Target, a Streptomyces protein of the peptidase inhibitor I36 family: MSKARLAGTVAAVAAAVALGCGTGTEAQAAAPTSPSAVSPQVTSCPAASGYACFWVNSYRGGTMGKVSGDNPDFRYVHNTSGCTEYPGSWNDCISSVENQGTQCTVFFYSDAQYLGTRHSLSIGDRVNDFSLPSSQGGYNDPNFNDAISSNSWC

Starting nanobody (VHH): QVKLQESGGGLVQPGGSLRLSCASSVPLSSIIGMGWYRQAPGKQRELVAGITLDGDTAYADSVKGRFTISRDDAKNTVFLQMNSLTTEDTAVYYCNANRKRGGYRSSYWGQGTQVTVSS

Modelled complex:
Amino acid sequence: MSKARLAGTVAAVAAAVALGCGTGTEAQAAAPTSPSAVSPQVTSCPAASGYACFWVNSYRGGTMGKVSGDNPDFRYVHNTSGCTEYPGSWNDCISSVENQGTQCTVFFYSDAQYLGTRHSLSIGDRVNDFSLPSSQGGYNDPNFNDAISSNSWC
Amino acid sequence: QVKLQESGGGLVQPGGSLRLSCASSVPLSSIIGMGWYRQAPGKQRELVAGITLDGDTAYADSVKGRFTISRDDAKNTVFLQMNSLTTEDTAVYYCNANRKRGGYRSSYWGQGTQVTVSS
Repeated sequence: MSKARLAGTVAAVAAAVALGCGTGTEAQAAAPTSPSAVSPQVTSCPAASGYACFWVNSYRGGTMGKVSGDNPDFRYVHNTSGCTEYPGSWNDCISSVENQGTQCTVFFYSDAQYLGTRHSLSIGDRVNDFSLPSSQGGYNDPNFNDAISSNSWC
Repeated sequence: QVKLQESGGGLVQPGGSLRLSCASSVPLSSIIGMGWYRQAPGKQRELVAGITLDGDTAYADSVKGRFTISRDDAKNTVFLQMNSLTTEDTAVYYCNANRKRGGYRSSYWGQGTQVTVSS
């Protein structure tokens, strides 16, 4: 338990009233590391959200970004702090993807302007590691790691 | 299914111009992105210029201001106008196209056309 630097709190005013007690400094068995005030590991792509989601690392690791339309150049996709590259874009740093679109397949391209190698992802599907065989949910394409530079929808 | 045929390459002096053409066997309205790559001996293939179905264009830094990509939908052809050529532009130039829809085999490459810039 807890202490903690001062969680303000709080192992918290833990009295029995579940109402109004949210002094969350604490309890349950499981979260061991300091909870970051940021949730940089937002790993969940909202189901049926209309987005294609993508992550800096394989297996939905690291920062997540998302798009809902066609983007000819991921250097200009800035909806979160994804890559460490200047100017904070999503170009060439994506290692896993998920399609929570509601209408159709999303396509990812290795170069801007929808050029280069193309891979597809059906609604509801995810690729955790681009190097895996397609029978294991990959693209059998290790060179696609950190290569995505544009996307379009079917 | 899609065949791309490049033409217009050849030998030219430094400072000269060439115009490459890439004719597509399918309407350009079915192609989401089309463009040119080049590969010099011993180097990796690099993107030179691209044009999308919407007409959005992009260029490699080394060719900006000298090369212009354009499309003619009636002729199913994309052009690369190359001006102020230097010896560093010597390469095989390849056309690439990706279809707007379709399955896994939606990316197509031409066989290439040689551009040689020498005095």

The site centres on a target loop running from Asp111 to Gly116, flanked by Tyr109 and Arg118 on strands. The nanobody meets it with all three CDRs and framework residues Tyr37 and Leu47. Numbering is sequential along each chain, not by an antibody scheme. Mutations are always in the binder, and the parent is the best design so far. Every structure and outcome here is computed, and none is confirmed by experiment.

## Mutant 1

Of the parent and the p.Ala58Leu, p.Arg99Tyr mutant, the better predicted binder is the parent. Leu58 in CDR2 still rests against target Gln113, and Tyr99 in CDR3 keeps the backbone hydrogen bond to target Arg118. Elsewhere, lost contacts with target Gln113, Leu115 and the Arg118 side chain may outweigh a new bond to the Arg118 backbone. Neither mutation can be blamed individually.

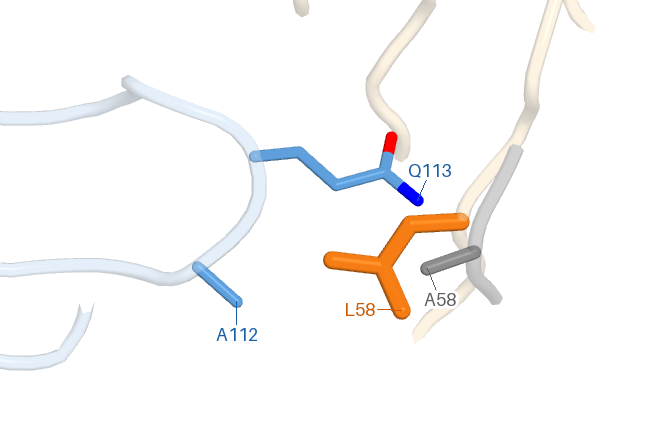
p.Ala58Leu beside target Ala112 and Gln113, with the old side chain gray, the new one orange and target residues blue. Only one of the repeated predictions is pictured each time, with dashes for its possible hydrogen bonds; the text follows the consensus of the predictions, so the two can differ.

## Mutant 2

Should p.Thr57Ile, p.Ala58Leu, p.Tyr104Asp and p.Arg105His be adopted, the target is predicted to be held more tightly. The CDR2 contacts with target Gln113 change little. In CDR3, Asp104 trades packing on target His119 for hydrogen bonds to target Ser120, while His105 brushes target Arg118 and His119. Removing a positive charge and adding a negative one plausibly suits the neighbourhood of that arginine. All four carry forward.

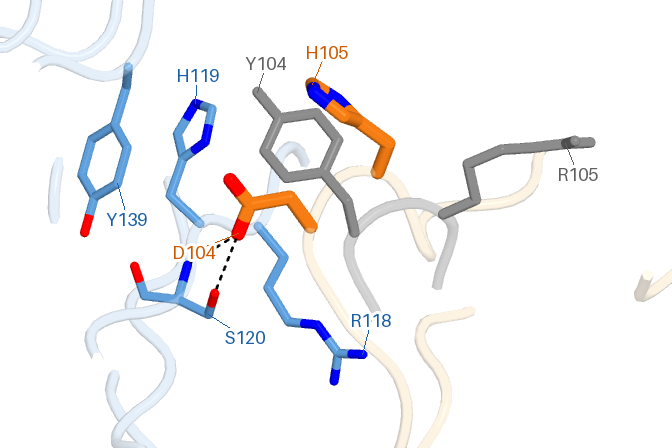
p.Tyr104Asp and p.Arg105His near target Arg118, His119 and Ser120.

## Mutant 3

When p.Gly33Leu, p.Gly102Arg, p.Ser106Arg and p.Ser107Met enter the parent, predicted binding declines sharply, and no reliable complex emerges. Parental Gly102 and Ser106 hydrogen-bond to target Arg118, so arginines there may be repelled. Leucine may also crowd the target loop beside CDR1.

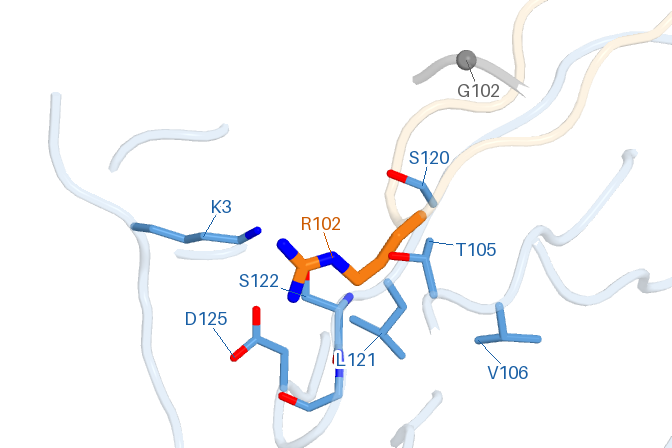
p.Gly102Arg, overlaid on the parent's pose, near target Ser120, Leu121 and Ser122.

## Mutant 4

The affinity of the p.Ser107Leu mutant is estimated to be higher than the parent's. This CDR3 position gives up a hydrogen bond to the target Gly116 backbone and packs against target Leu115, suggesting that nonpolar contact is worth more here. Three other hydrogen bonds to the target disappear, but Gly50 bonds to target Gln113, Asn98 bonds to target Tyr109, and Asp104 forms a salt bridge with target Arg118. Leu107 is kept.

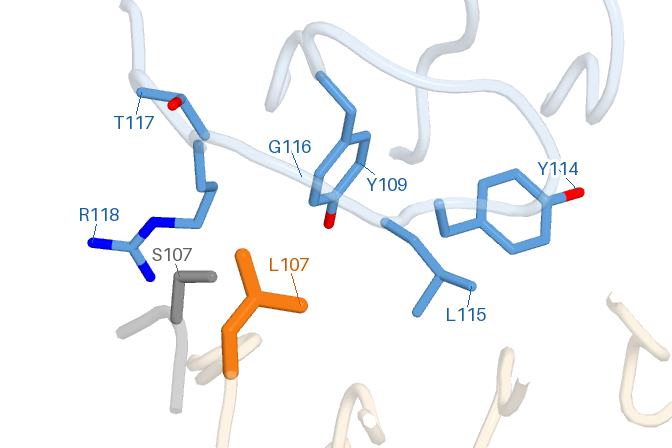
p.Ser107Leu beside target Tyr109, Leu115 and Gly116.

## Mutant 5

Introduced into the parent, p.Gly35Glu, p.Asp56Glu and p.Asn98Leu produce a large predicted loss in binding, with no dependable pose. Leucine cannot reproduce the side-chain hydrogen bonds that Asn98 offers target Tyr109 and the Tyr114 backbone. Glu35 may also force a charge against target Leu115.

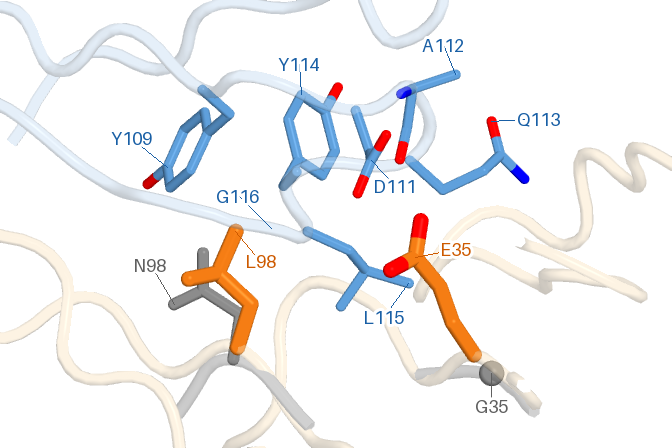
p.Asn98Leu and p.Gly35Glu, overlaid on the parent's pose, near target Tyr109, Tyr114 and Leu115.

## Mutant 6

For p.Gly33Asp with p.Gly103Met, predicted binding worsens greatly, and the binder's placement is uncertain. In the parent, Gly33 grazes target Gln113 to Leu115, and Gly103 grazes target Phe107 and Cys154. Either glycine may supply clearance or backbone flexibility that a side chain removes.

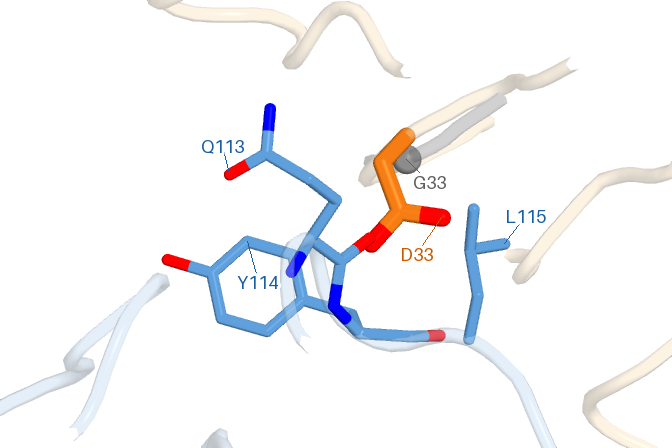
p.Gly33Asp, overlaid on the parent's pose, beside target Gln113, Tyr114 and Leu115.

## Mutant 7

Between the parent and the p.Ile57Thr, p.Asn98Val mutant, the better predicted binder is the parent by far, and the mutant lacks a trustworthy pose. Thr57 only restores a starting residue at the edge of the site. Suspicion falls on Val98, whose side chain cannot hydrogen-bond to target Tyr109 or Tyr114.

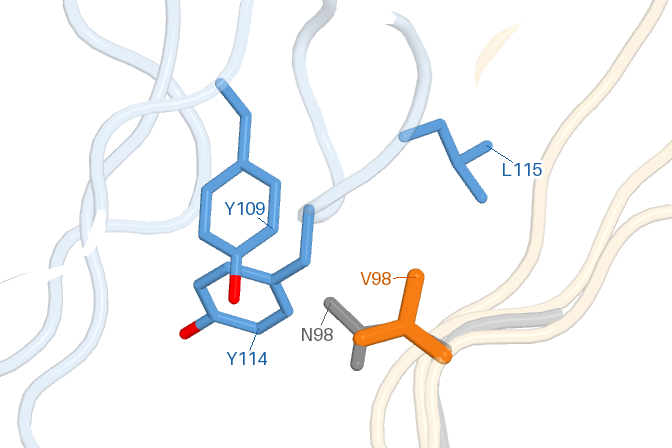
p.Asn98Val beside target Tyr109, Tyr114 and Leu115.

## Mutant 8

Should p.Ala97Lys be adopted, the target is expected to be held far more weakly, with no convincing pose. Ala97, at the base of CDR3, makes only glancing contact with target Leu115. A long, charged side chain may fit poorly there or disturb the loop's footing.

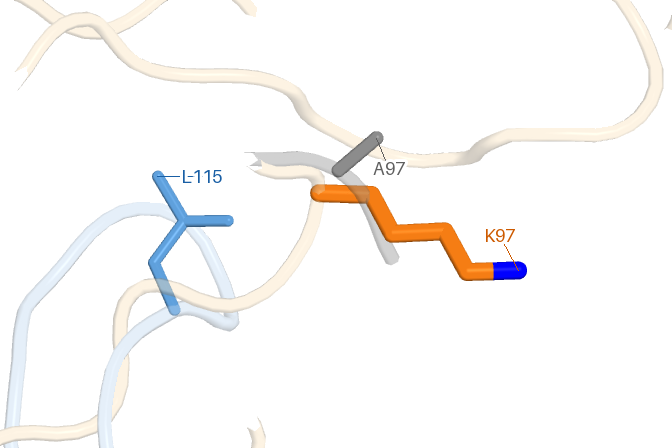
p.Ala97Lys, overlaid on the parent's pose, near target Leu115.

## Mutant 9

When p.Asn98Val, p.Asp104Tyr and p.His105Arg are introduced, predicted binding falls steeply and the pose is unresolved. Besides replacing Asn98, this removes the acid that pairs with target Arg118. It also removes His105, which in the current parent packs against target Phe107 and hydrogen-bonds to target Tyr109 and Ser152. Any of these losses could contribute.

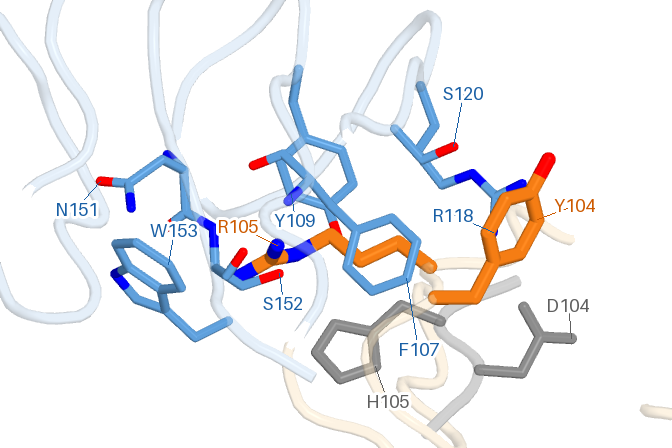
p.His105Arg and p.Asp104Tyr, overlaid on the parent's pose, near target Phe107, Arg118 and Ser152.

## Mutant 10

The affinity of the p.Asn98Tyr, p.Asp104Glu, p.His105Arg mutant is estimated to be far below the parent's, without a credible pose. Glu104 preserves the negative charge, which is not enough in this combination. Tyr98 may be too bulky between the target's two tyrosines, and Arg105 brings positive charge toward target Arg118.

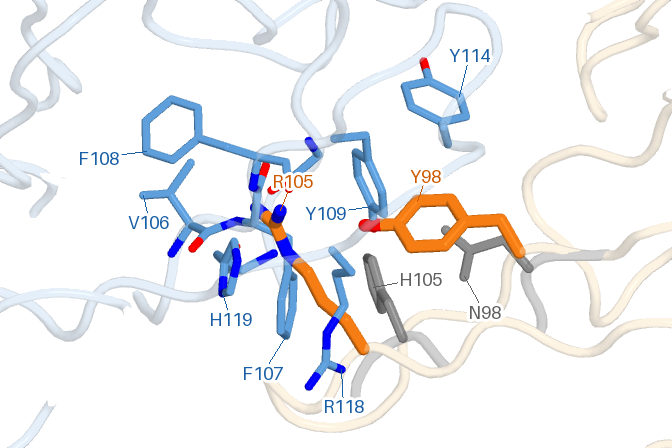
p.His105Arg and p.Asn98Tyr, overlaid on the parent's pose, near target Tyr109, Tyr114 and Arg118.

## Mutant 11

Together, p.Ile51Gln, p.Asp56Gln, p.Asn98Val and p.Gly103Ala produce a large drop in predicted binding and leave the complex ill-defined. Ile51 and Gly103 have only marginal contacts, and Asp56 bonds to target Gln113 through its backbone. Losing the Asn98 amide is again a plausible cause, though not an isolated one.

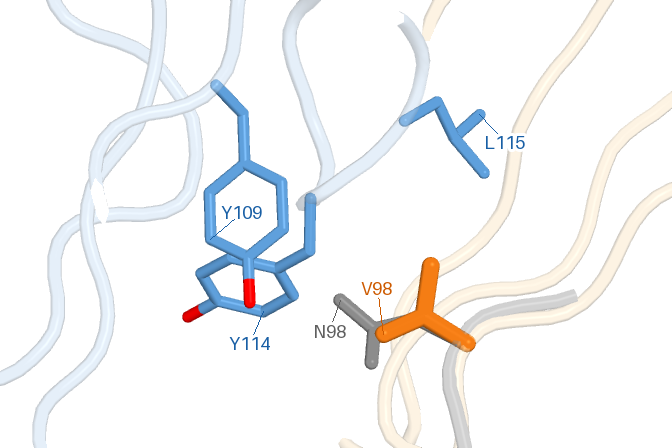
p.Asn98Val near target Tyr109, Tyr114 and Leu115.

## Mutant 12

For p.Ile32Tyr with p.Met34Val, both in CDR1, predicted binding improves. Tyr32 keeps the packing on target Tyr114 and reaches target Asp70, adding packing and a hydrogen bond. A ring tipped with a hydroxyl seems suited to spanning these aromatic and acidic partners, while Val34 remains peripheral. Elsewhere, Asn98 gains packing on target Tyr114, and Asn96 and His105 bond to the backbones of target Gly116 and Trp153, respectively. Both mutations carry forward.

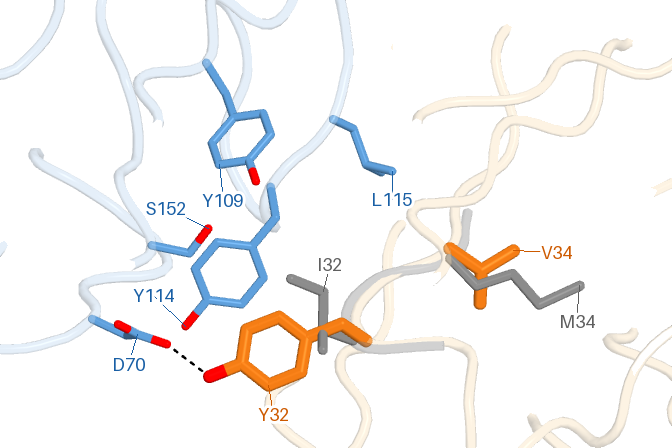
p.Ile32Tyr and p.Met34Val near target Asp70, Tyr114 and Leu115.

## Mutant 13

Of the parent and the p.Gly33Val, p.Gly50Asp, p.Leu58Arg mutant, the parent is predicted to bind much better, and the mutant cannot be placed reliably. All three positions border target Gln113, which bonds to the Gly50 backbone and packs against Leu58. Added bulk and charge may crowd it out.

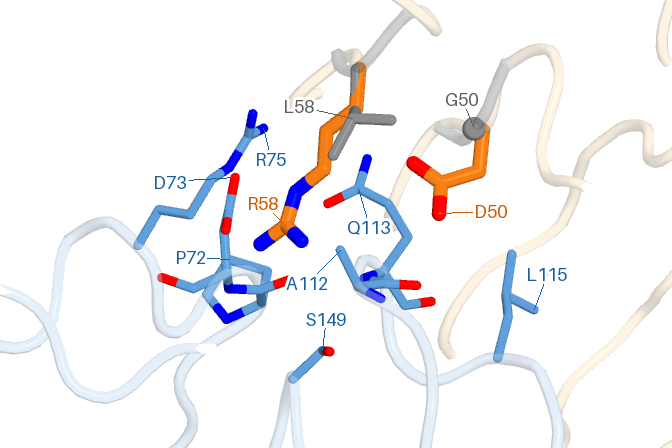
p.Leu58Arg and p.Gly50Asp, overlaid on the parent's pose, near target Asp73, Arg75 and Gln113.

## Mutant 14

Should p.Asp56Asn, p.Arg99Tyr and p.Arg101Tyr be adopted, the target is expected to be held more tightly. Asn56 retains the backbone bond to target Gln113, and neither CDR3 position contacts the target consistently before or after, so contacts do not explain the gain. All three carry forward, including Tyr99, which was part of a losing pair in mutant 1.

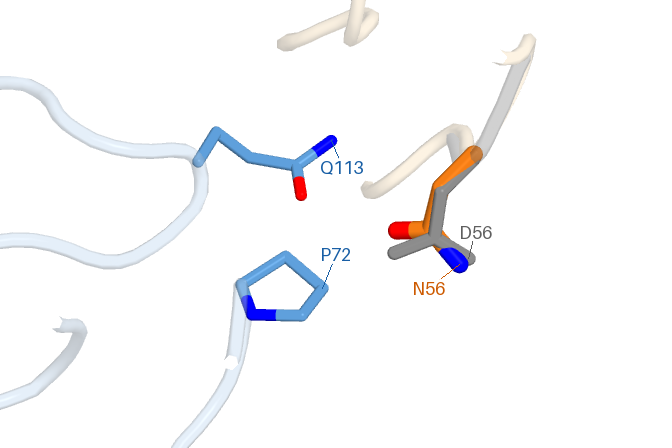
p.Asp56Asn beside target Pro72 and Gln113.

## Mutant 15

When p.Gly33Ala and p.Leu58Pro enter the parent, predicted binding declines sharply. Ala33 packs against target Tyr114 and Leu115, and Pro58 still meets target Gln113. However, Gly50 and Asn56 lose their backbone bonds to that glutamine, and Tyr32 loses its packing on target Asp70. The added methyl may displace the target loop, or proline may distort CDR2.

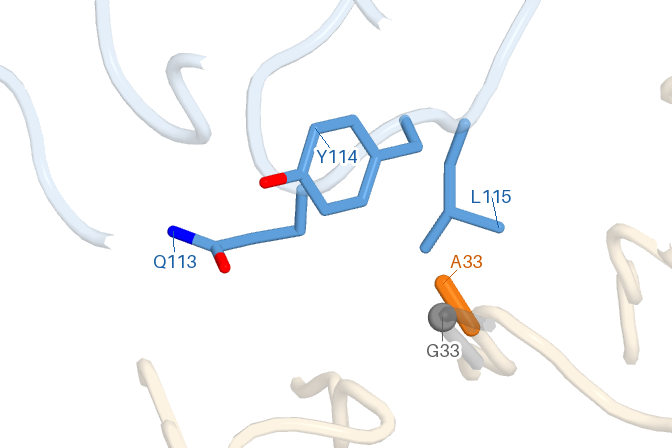
p.Gly33Ala beside target Gln113, Tyr114 and Leu115.

## Mutant 16

The affinity of the p.Tyr32Ile, p.Ile57Thr, p.Leu58Ala, p.Asn98Asp mutant is estimated to be much lower than the parent's, and its pose is in doubt. Three mutations restore starting residues, giving up the tyrosine that reaches target Asp70. Asp98 resembles asparagine in shape but is charged and lacks the amide's hydrogen-bond donor, which may matter beside target Tyr109 and Tyr114.

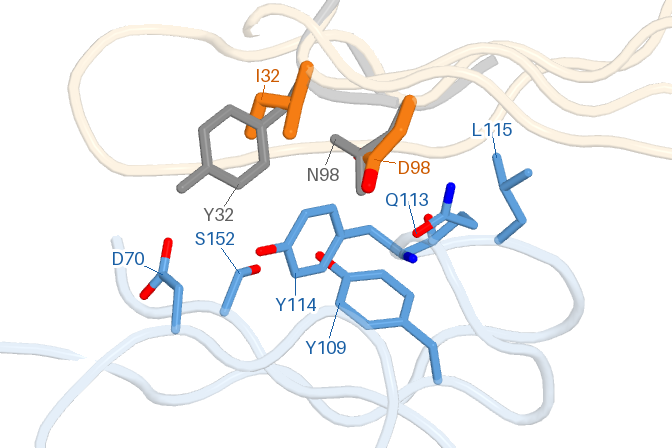
p.Asn98Asp and p.Tyr32Ile, overlaid on the parent's pose, near target Asp70, Tyr109 and Tyr114.

## Mutant 17

Introduced into the parent, p.Ile51Val and p.Leu58Ser produce a large predicted loss in binding. Val51 stays marginal, while Ser58 keeps contact with target Gln113 and gains a hydrogen bond to target Arg75. Leu47 and Asn56 also gain contacts, but Tyr32 stops packing on target Asp70, and Leu107 on target Gly116. The contacts do not readily explain so large a loss.

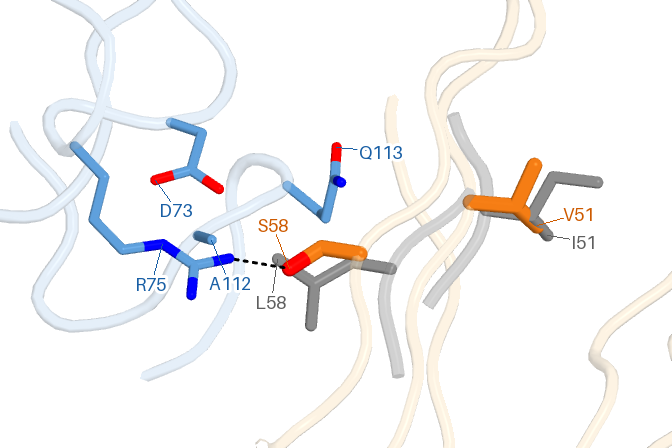
p.Leu58Ser and p.Ile51Val near target Asp73, Arg75 and Gln113.

## What the target favors

The best design is mutant 14, which also inherits the mutations of mutants 2, 4 and 12. It has a confidently modelled interface and is predicted to bind far better than the starting nanobody.

Final sequence: QVKLQESGGGLVQPGGSLRLSCASSVPLSSIYGVGWYRQAPGKQRELVAGITLDGNILYADSVKGRFTISRDDAKNTVFLQMNSLTTEDTAVYYCNANYKYGGDHSLYWGQGTQVTVSS

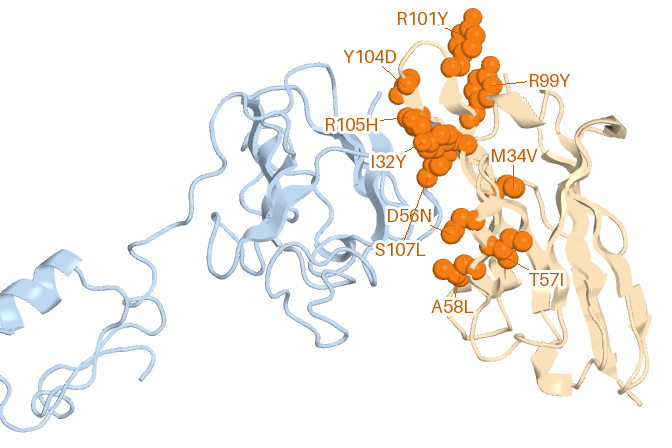
The final complex, with the target pale blue, the binder pale orange and side chains that differ from the start as orange spheres.

The predictions favor a binder that surrounds the target's central loop. Leucine at binder position 107, the only gain traced to a single mutation, covers target Tyr109 and Leu115 through Arg118. Framework Tyr37 engages target Asp111, Leu115 and Gly116, and Asn96 bonds to the Gly116 backbone. The small amide of Asn98 links target Tyr109 and Tyr114. In CDR2, the Gly50 and Asn56 backbones hydrogen-bond to target Gln113, while Thr52 and Leu58 pack against it.

At the edges, the predictions favor a hydroxyl-bearing ring at binder position 32 for target Asp70 and Tyr114, and an acid at 104 for target Arg118. Histidine at 105 packs against target Phe107 and bonds to target Ser152 and the Trp153 backbone.

They disfavor lysine at binder position 97 and, less certainly, extra positive charge near target Arg118. Every mutant that replaces Asn98 or Gly33, 35, 50, 102 or 103 fares much worse. Each carries other mutations too, so keeping these residues is a precaution drawn from the pattern.